# Mutational analysis of a nanobody designed against a peptidylprolyl isomerase

Target, a peptidylprolyl isomerase sequence from a Pseudobdellovibrionaceae bacterium: MNQPFKVFHILVKHEYEAQDVIKKIHEGMSFTQAAIKFSTCSSARDGGALGSYKPGRFVETFDEAVTVMPMDTISPPIRTQFGFHIILKK

Starting nanobody (VHH): QVQLQESGGGLVQAGGSLRLSCAASGSILSSYSNGWYRQAPGKEREFVAAIGVNGGTNYADSVKGRFTISRDNAKNTVYLQMNSLKPEDTAVYYCAVMRAPRRDAEYWGQGTQVTVSS

Folding the sequences together gives this model.
Amino acid sequence: MNQPFKVFHILVKHEYEAQDVIKKIHEGMSFTQAAIKFSTCSSARDGGALGSYKPGRFVETFDEAVTVMPMDTISPPIRTQFGFHIILKK
Amino acid sequence: QVQLQESGGGLVQAGGSLRLSCAASGSILSSYSNGWYRQAPGKEREFVAAIGVNGGTNYADSVKGRFTISRDNAKNTVYLQMNSLKPEDTAVYYCAVMRAPRRDAEYWGQGTQVTVSS
């Protein structure tokens, strides 16, 4: 049975910043800590939380990444008009 | 909280150019973007272009190469330069503000009519 999943993200200005954050997460920083420290989005306060996934809610490139990525993983840097996102699907 | 005022719409011959402006009042955060949607009679509102506060852009395929979106952060104003206009560009153009990573607008303008005659 498919469960609803929640979406989290970290938003930064440049791709190199997103790559640096991904490296820090792989080295042991939690996604929540990274969001609080580095994300420019107001969701940073909530560890990057965007709530439950609903189709059509997000801009196309973000939504495409969310729908294809595995649960409990982080995405590569995803470019939108807002900047670069690192996405977590839980 | 944010109010959007569009200007620059009008009637133009095919092949011509037009520049739309959208002045925003109120605070816009770095995680927001400004954009344009359009709605032709009998059709659903469709995305045209958007620009983030940090300059990142996004365009619908139908307007790439012809339209350019830009932002003057000091004036809190977004511009849409529309070149090589076609009759199918005829629509009401709406200024919009979107919060990252949402595609839906949090704020809308009233719309400005663009009519491209052949």

The site had three parts. Target His9, Leu50, Phe62 and the Gly56–Val59 loop received the nanobody's third binding loop, CDR3. Target Gln81 and Phe82 met residues from all three CDRs, while target Cys41 and Lys13 lay against CDR1 and CDR2, respectively. Numbering is sequential along each chain and follows no antibody scheme.

All structures and binding outcomes were computed, not measured. Each round mutated the template, meaning the best nanobody so far, and was compared with it.

## Round 1: N54L and P101R

Binder Asn54 had rested against target Lys13. Binder Pro101 had nestled among target His9, Leu50, Phe58 and Phe62, with a backbone hydrogen bond to Val59. The predicted verdict on the pair was a large loss. The variant could not be placed reliably, plausibly because a long, charged arginine suited this largely hydrophobic pocket less than a compact proline ring.

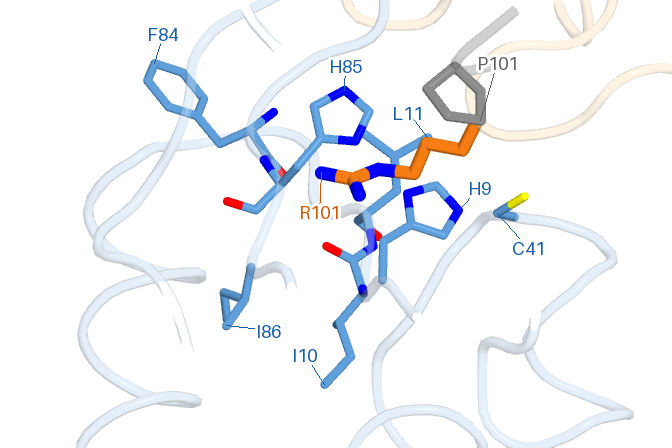
P101R overlaid on the template pose near target His9, Leu11 and His85, with the old side chain gray, the new one orange and target residues blue. Dashes in these pictures mark polar contacts in a single prediction; the text counts only contacts that most of the models share.

## Round 2: R102P and R103Y

Binder Arg102 had lain against target Phe58 and the like-charged Arg57. Binder Arg103 had run along target Gly56–Val59, pairing backbones with Arg57. Per the model, the mutations probably impaired recognition severely. No dependable complex emerged. Proline restricts the backbone and may have distorted the pairing, although the tyrosine could also have been responsible.

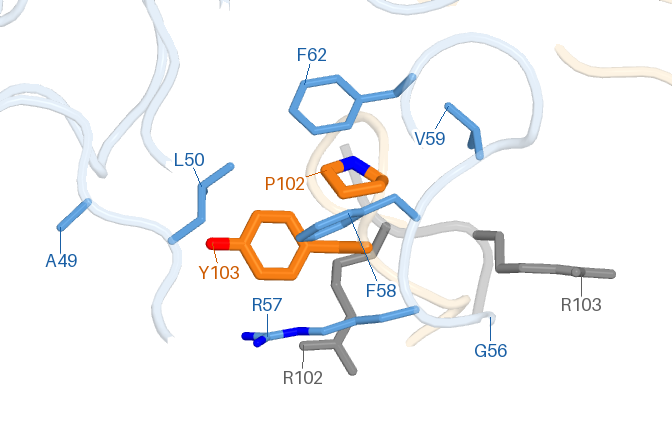
R102P and R103Y overlaid on the template pose beside target Arg57, Phe58 and Val59.

## Round 3: S31R and Y32F

Binder Ser31 had contacted target Cys41, and binder Tyr32 had grazed target Phe82. The predicted effect of the mutations was to weaken binding. The binding geometry became uncertain. Arginine may have been too large for the space beside target Cys41, but loss of the tyrosine hydroxyl was not tested separately.

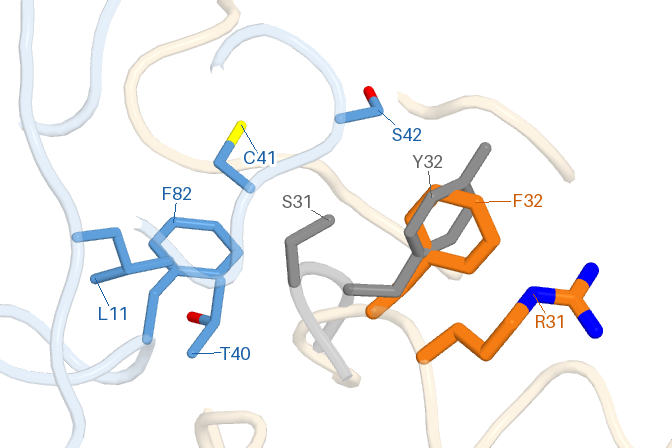
S31R and Y32F superimposed on the template pose near target Cys41, Ser42 and Phe82.

## Round 4: G52A and D104S

Binder Gly52 had shared a backbone hydrogen bond with target Gln81, whereas binder Asp104 had only brushed target Arg57. With these substitutions, recognition was expected to deteriorate sharply. The model found no convincing arrangement. Where two backbones approach so closely, even alanine's methyl group might have forced them apart.

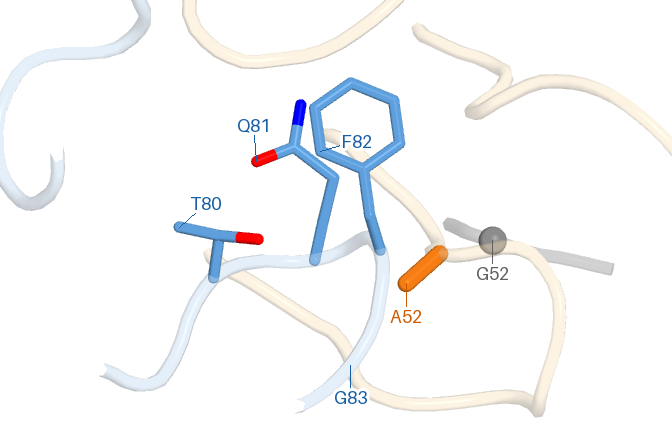
G52A overlaid on the template pose beside target Gln81 and Phe82.

## Round 5: S33V and R103E

Binder Ser33 had hydrogen-bonded to target Gln81 and leaned on Phe82, while binder Arg103 had lined the target's Gly56–Val59 loop. With both mutations in place, predicted binding fell steeply. New contacts could not be assigned. Valine lacks serine's hydroxyl, and glutamate shortens the arginine side chain and reverses its charge, so either could have contributed.

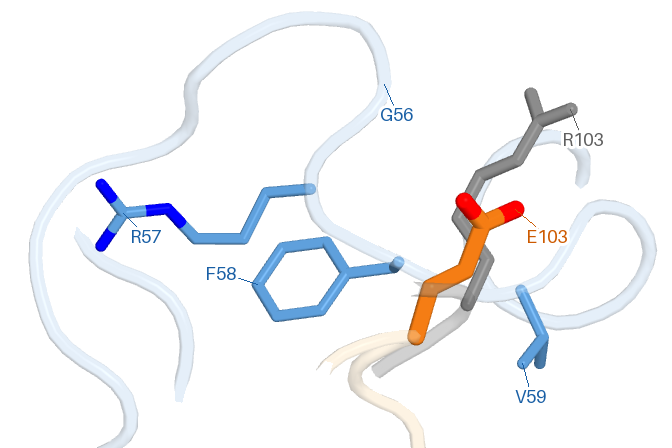
R103E beside target Gly56, Arg57, Phe58 and Val59.

## Round 6: S33L and T57Q

Binder Ser33 had engaged target Gln81 and Phe82, and binder Thr57 had just reached that glutamine. For this variant, the predicted affinity declined.

Binder Leu33 still met target Phe82 but lost the hydrogen bond, and binder Gln57 made no lasting contact. Binder Arg103 gained a bond to the target Phe58 backbone, but binder Ser31, Ala50 and Arg102 all lost packing. The bulkier leucine may have nudged the surfaces apart.

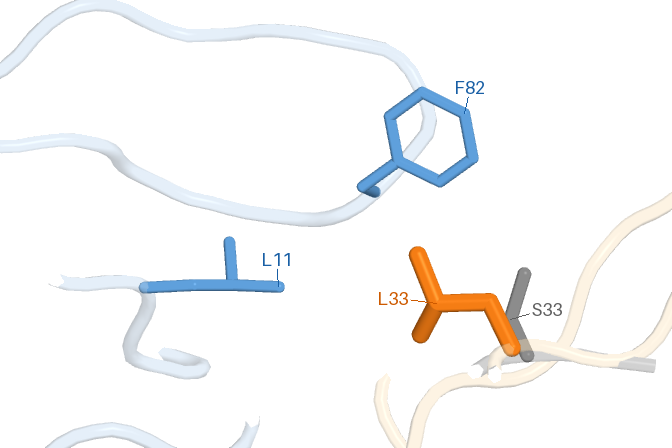
S33L near target Leu11 and Phe82, with the template overlaid on the variant's pose.

## Round 7: S31D and E106T

Binder Ser31 had sat against target Cys41, while binder Glu106 had no consistent partner. The computed verdict was a gain, and the variant became the template.

Binder Asp31 kept the contact and hydrogen-bonded to the backbone and side chain of target Ser42. Binder Ser30 also bonded to the target Thr40 backbone, and binder Ser33 settled against target Gln81. Because binder Thr106 remained unengaged, the aspartate, a good hydrogen-bond acceptor, was the likelier cause, though it was not isolated.

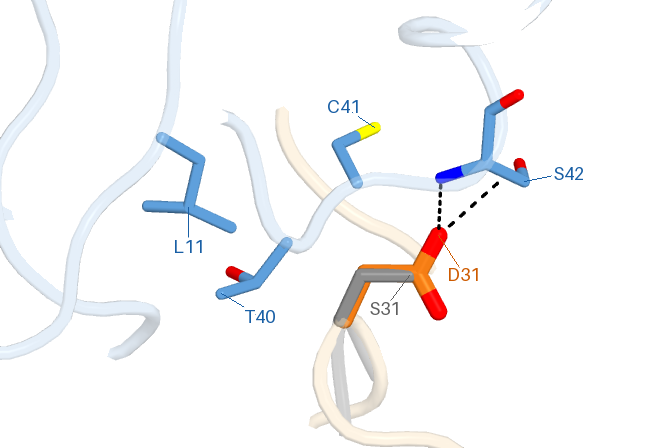
S31D beside target Thr40, Cys41 and Ser42.

## Round 8: A50R and N54R

Binder Ala50 had abutted target Gln81, and binder Asn54 had touched target Lys13. According to the model, the arginines probably impaired recognition greatly. No trustworthy placement was found. Crowding at target Gln81 and repulsion from the positively charged Lys13 were both plausible causes.

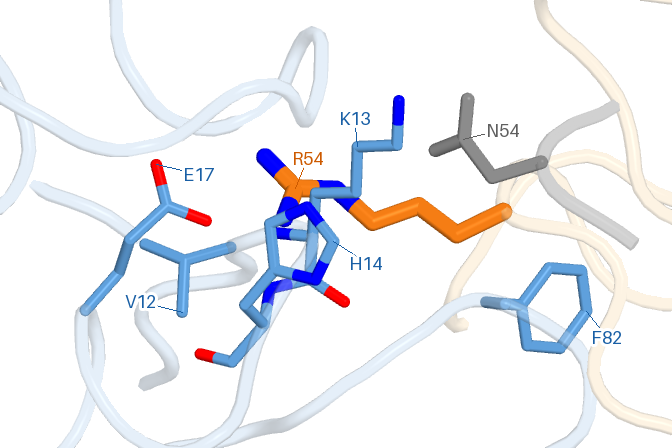
N54R superimposed on the template pose near target Lys13, His14 and Glu17.

## Round 9: R102G and D104N

Binder Arg102 had contacted target Arg57 and Phe58, and binder Asp104 had skimmed the same arginine. What the pair did to modelled binding was weaken it.

Binder Gly102 made only glancing contacts, binder Asn104 made none that persisted, and binder Ser33 lost its hold on target Gln81. Lost packing, a looser loop or removal of the aspartate's charge may have outweighed any relief of repulsion between the arginines.

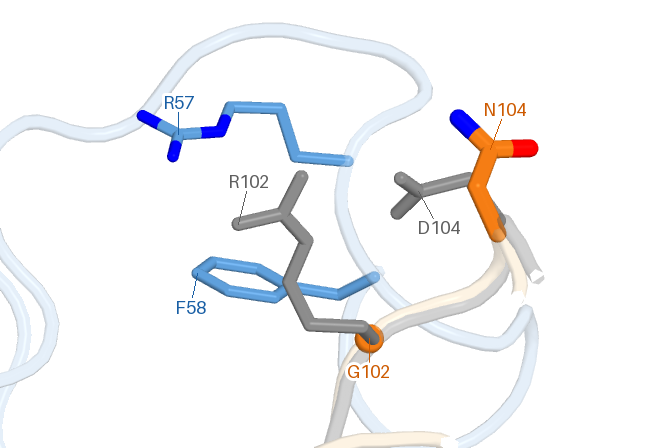
R102G and D104N beside target Arg57 and Phe58.

## Round 10: Y32M and N54G

Binder Tyr32 had lightly touched target Phe82, and binder Asn54 had lain against target Lys13. With these changes, recognition was expected to improve, and both joined S31D and E106T in the template.

Binder Met32 and Gly54 only grazed those same partners. Hydrogen bonds from binder Ser30 to target Thr40, and from binder Asp31 and Arg99 to the target Ser42 side chain, disappeared. The contacts did not explain the gain.

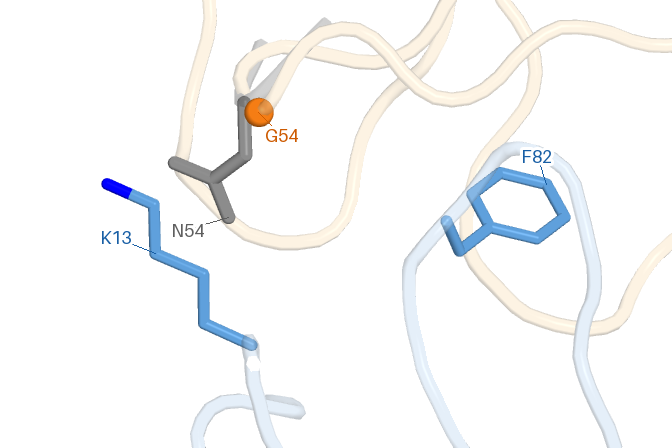
N54G near target Lys13 and Phe82.

## Round 11: D31S and G52A

Binder Asp31 had touched target Cys41 and bonded to the Ser42 backbone, while binder Gly52 had paired with the target Gln81 backbone. With the two mutations in place, computed binding fell sharply. The complex was poorly defined. The result echoed round 4, which also included G52A, although removing the aspartate may have added to the loss.

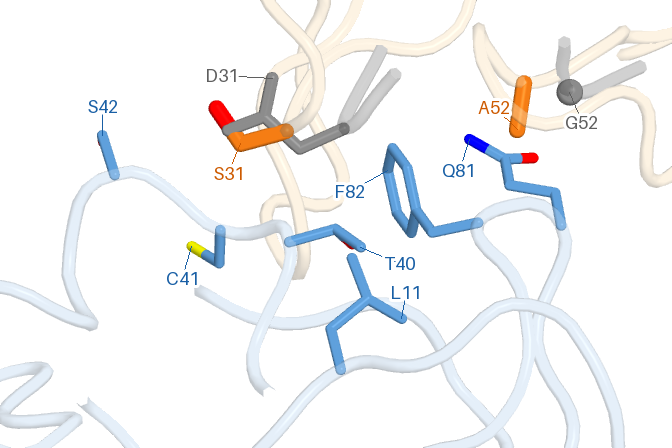
D31S and G52A near target Cys41, Ser42, Gln81 and Phe82.

## Round 12: R103Q and D104S

Binder Arg103 had paired backbones with target Arg57 and rested on Phe58 and Val59. Binder Asp104 had made marginal contact with target Arg57. The variant's predicted affinity declined greatly. Its orientation remained unresolved, and the shorter side chains may have supported this stretch of CDR3 less well.

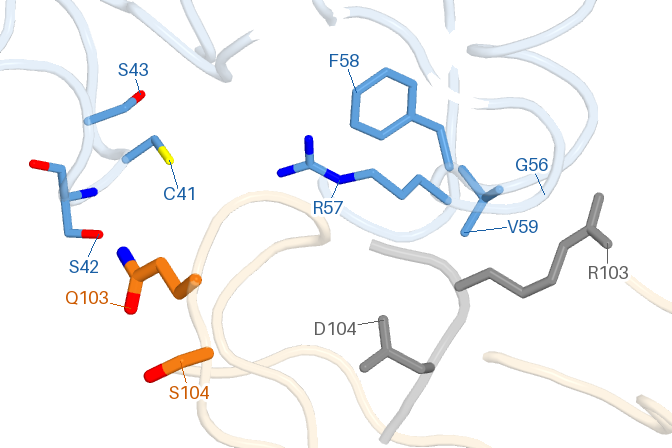
R103Q and D104S overlaid on the template pose near target Arg57, Phe58 and Val59.

## Round 13: R99V and R103Q

Binder Arg99 had brushed target Ser42 and Phe82, and binder Arg103 had followed target Arg57–Val59. The modelled verdict was a large loss.

The nanobody shifted, leaving its Val99 in faint contact with target Cys41, Ser42 and Leu50. Binder Gln103 kept the arginine's contacts and added bonds to the target Gly56 and Phe58 backbones, and binder Pro101 and Arg102 also gained contacts. However, binder Ser33 left target Gln81 and Phe82, suggesting that extra CDR3 contacts could not replace that attachment.

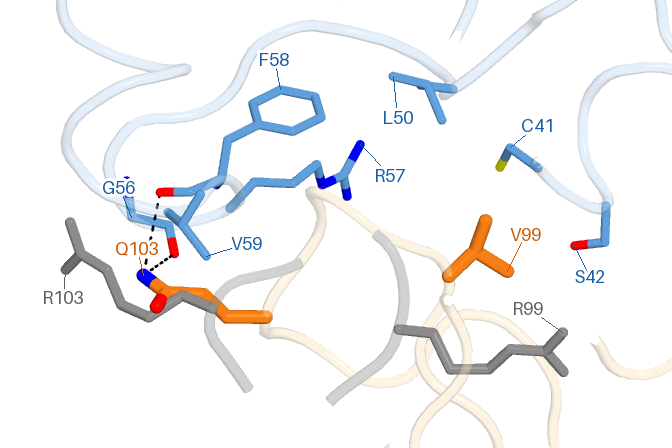
R99V and R103Q near target Cys41, Ser42, Leu50 and Gly56–Val59.

## Round 14: D31M and G54E

Binder Asp31 had engaged target Cys41 and the Ser42 backbone, while binder Gly54 had scarcely reached target Lys13. Per the model, the pair probably impaired recognition severely.

Binder Met31 lay against target Cys41 and Ser42 without the hydrogen bond, and binder Glu54 formed a salt bridge with target Lys13. Binder Ser33 and Asn58 lost packing against target Gln81. The new charge pair apparently did not offset these losses.

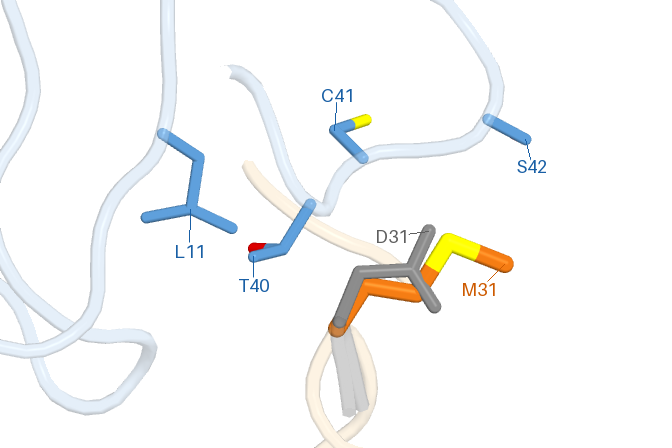
D31M beside target Thr40, Cys41 and Ser42.

## Round 15: S33E and R103K

Binder Ser33 had bonded to target Gln81 and touched Phe82, and binder Arg103 had bordered target Arg57–Val59. The computed effect was to weaken binding greatly. No reliable structure resulted. Lysine preserved the positive charge, so the cause may have been the loss of arginine's shape or a larger, charged glutamate beside target Phe82.

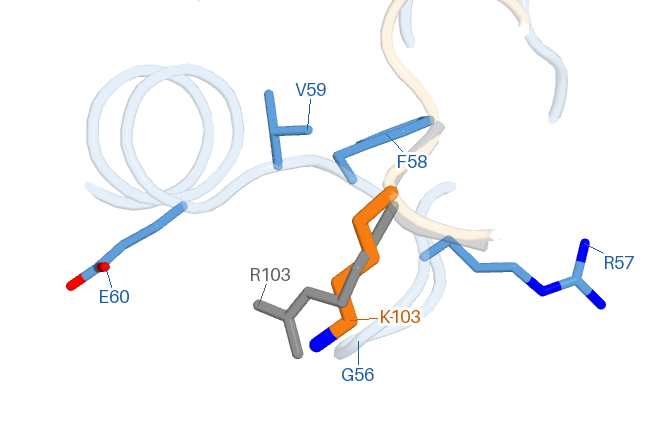
R103K beside target Arg57, Phe58, Val59 and Glu60.

## Round 16: A100N and R103Y

Binder Ala100 had pressed against target Phe82, while binder Arg103 had held target Arg57–Val59. Once both were replaced, recognition was predicted to deteriorate sharply. The model did not settle on an interface. Polar asparagine may have suited the aromatic surface poorly, and R103Y had also accompanied the large loss in round 2.

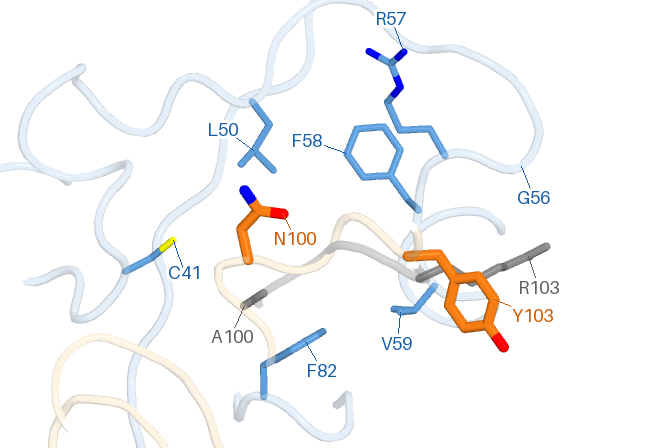
A100N and R103Y near target Arg57, Phe58, Val59 and Phe82.

## Round 17: D31L and A100E

Binder Asp31 had contacted target Cys41 and bonded to Ser42, and binder Ala100 had adjoined target Phe82. With these mutations in place, modelled binding fell steeply. The new contacts were uncertain. Leucine's side chain cannot accept a hydrogen bond, and glutamate would bring charge to a nonpolar contact, so both were plausible liabilities.

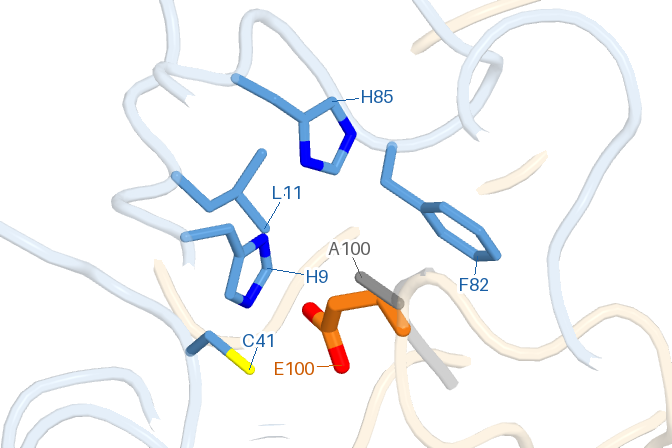
A100E near target His9, Leu11, Phe82 and His85.

## Round 18: G56Y and A100G

Binder Gly56 had skimmed target Arg79 and Gln81, and binder Ala100 had rested on target Phe82. For this variant, the expected affinity declined sharply. No credible binding mode emerged. Tyrosine may have crowded the target loop, or glycine may have removed useful packing and loosened CDR3.

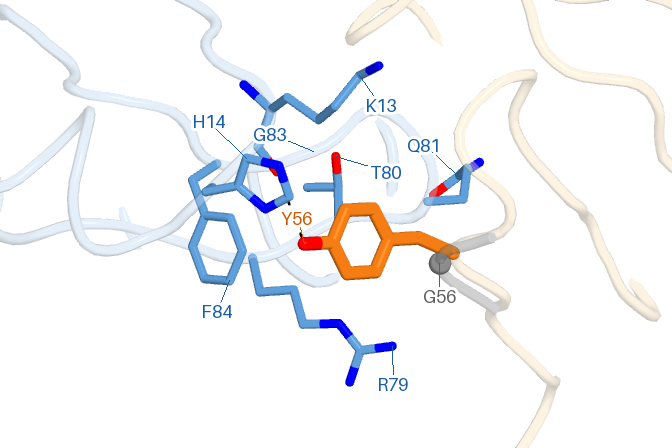
G56Y near target Arg79, Thr80 and Gln81.

## Round 19: A100I and R102N

Binder Ala100 had met target Phe82, while binder Arg102 had leaned on target Phe58 near Arg57. The predicted verdict was a large loss. The nanobody could not be positioned with confidence. Branched isoleucine may have overfilled the alanine's space, and asparagine may have been too short to replace the arginine's packing.

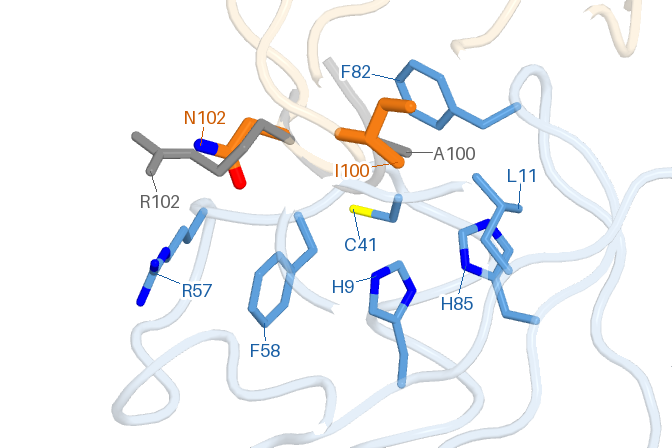
A100I and R102N near target Arg57, Phe58 and Phe82.

## Final design

The best design came from round 10: QVQLQESGGGLVQAGGSLRLSCAASGSILSDMSNGWYRQAPGKEREFVAAIGVGGGTNYADSVKGRFTISRDNAKNTVYLQMNSLKPEDTAVYYCAVMRAPRRDATYWGQGTQVTVSS

It carried S31D, Y32M, N54G and E106T and was predicted to bind far better than the starting nanobody. Confidence in its modelled interface was moderate.

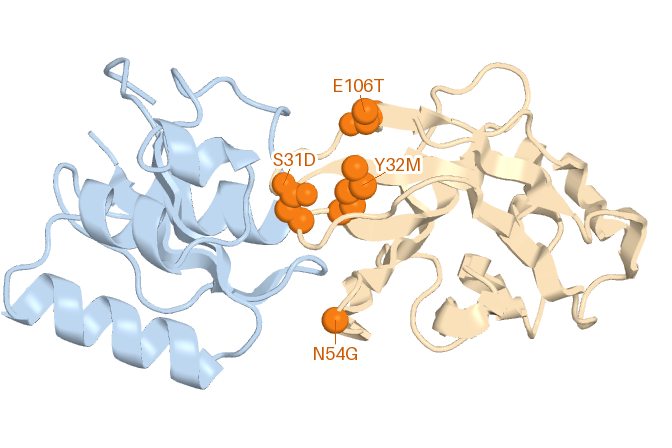
The final complex, with the target pale blue, the binder pale orange and side chains that differ from the start as orange spheres.

## What the predictions favored

Because mutations were always paired, preferences at single positions remained inferences. In CDR3, the predictions favored a compact Pro101 in the pocket formed by target His9, Leu50, Phe58 and Phe62. They also favored a small, nonpolar Ala100 against target Phe82, which binder Met98 touched as well. Binder Arg102 and Arg103 lay along target Arg57–Val59, and every variant replacing either fared worse despite the nearby positive charge.

Around target Gln81, the favored binder residues were small or polar: Ala50 for packing, Gly52 for backbone pairing, and Ser33 and Asn58 for hydrogen bonds. Binder position 31 did best with a short acceptor, aspartate, facing the target Ser42 backbone. Binder Met32, Gly54 and Thr106 accompanied gains but made little or no contact.

The predictions disfavored added bulk at binder positions 33, 50, 52, 54 and 100, glycine at 100, arginine at 101, and hydrophobic or positive side chains at 31. Neither a new salt bridge nor extra CDR3 hydrogen bonds improved predicted binding when contact with target Gln81 was eroded.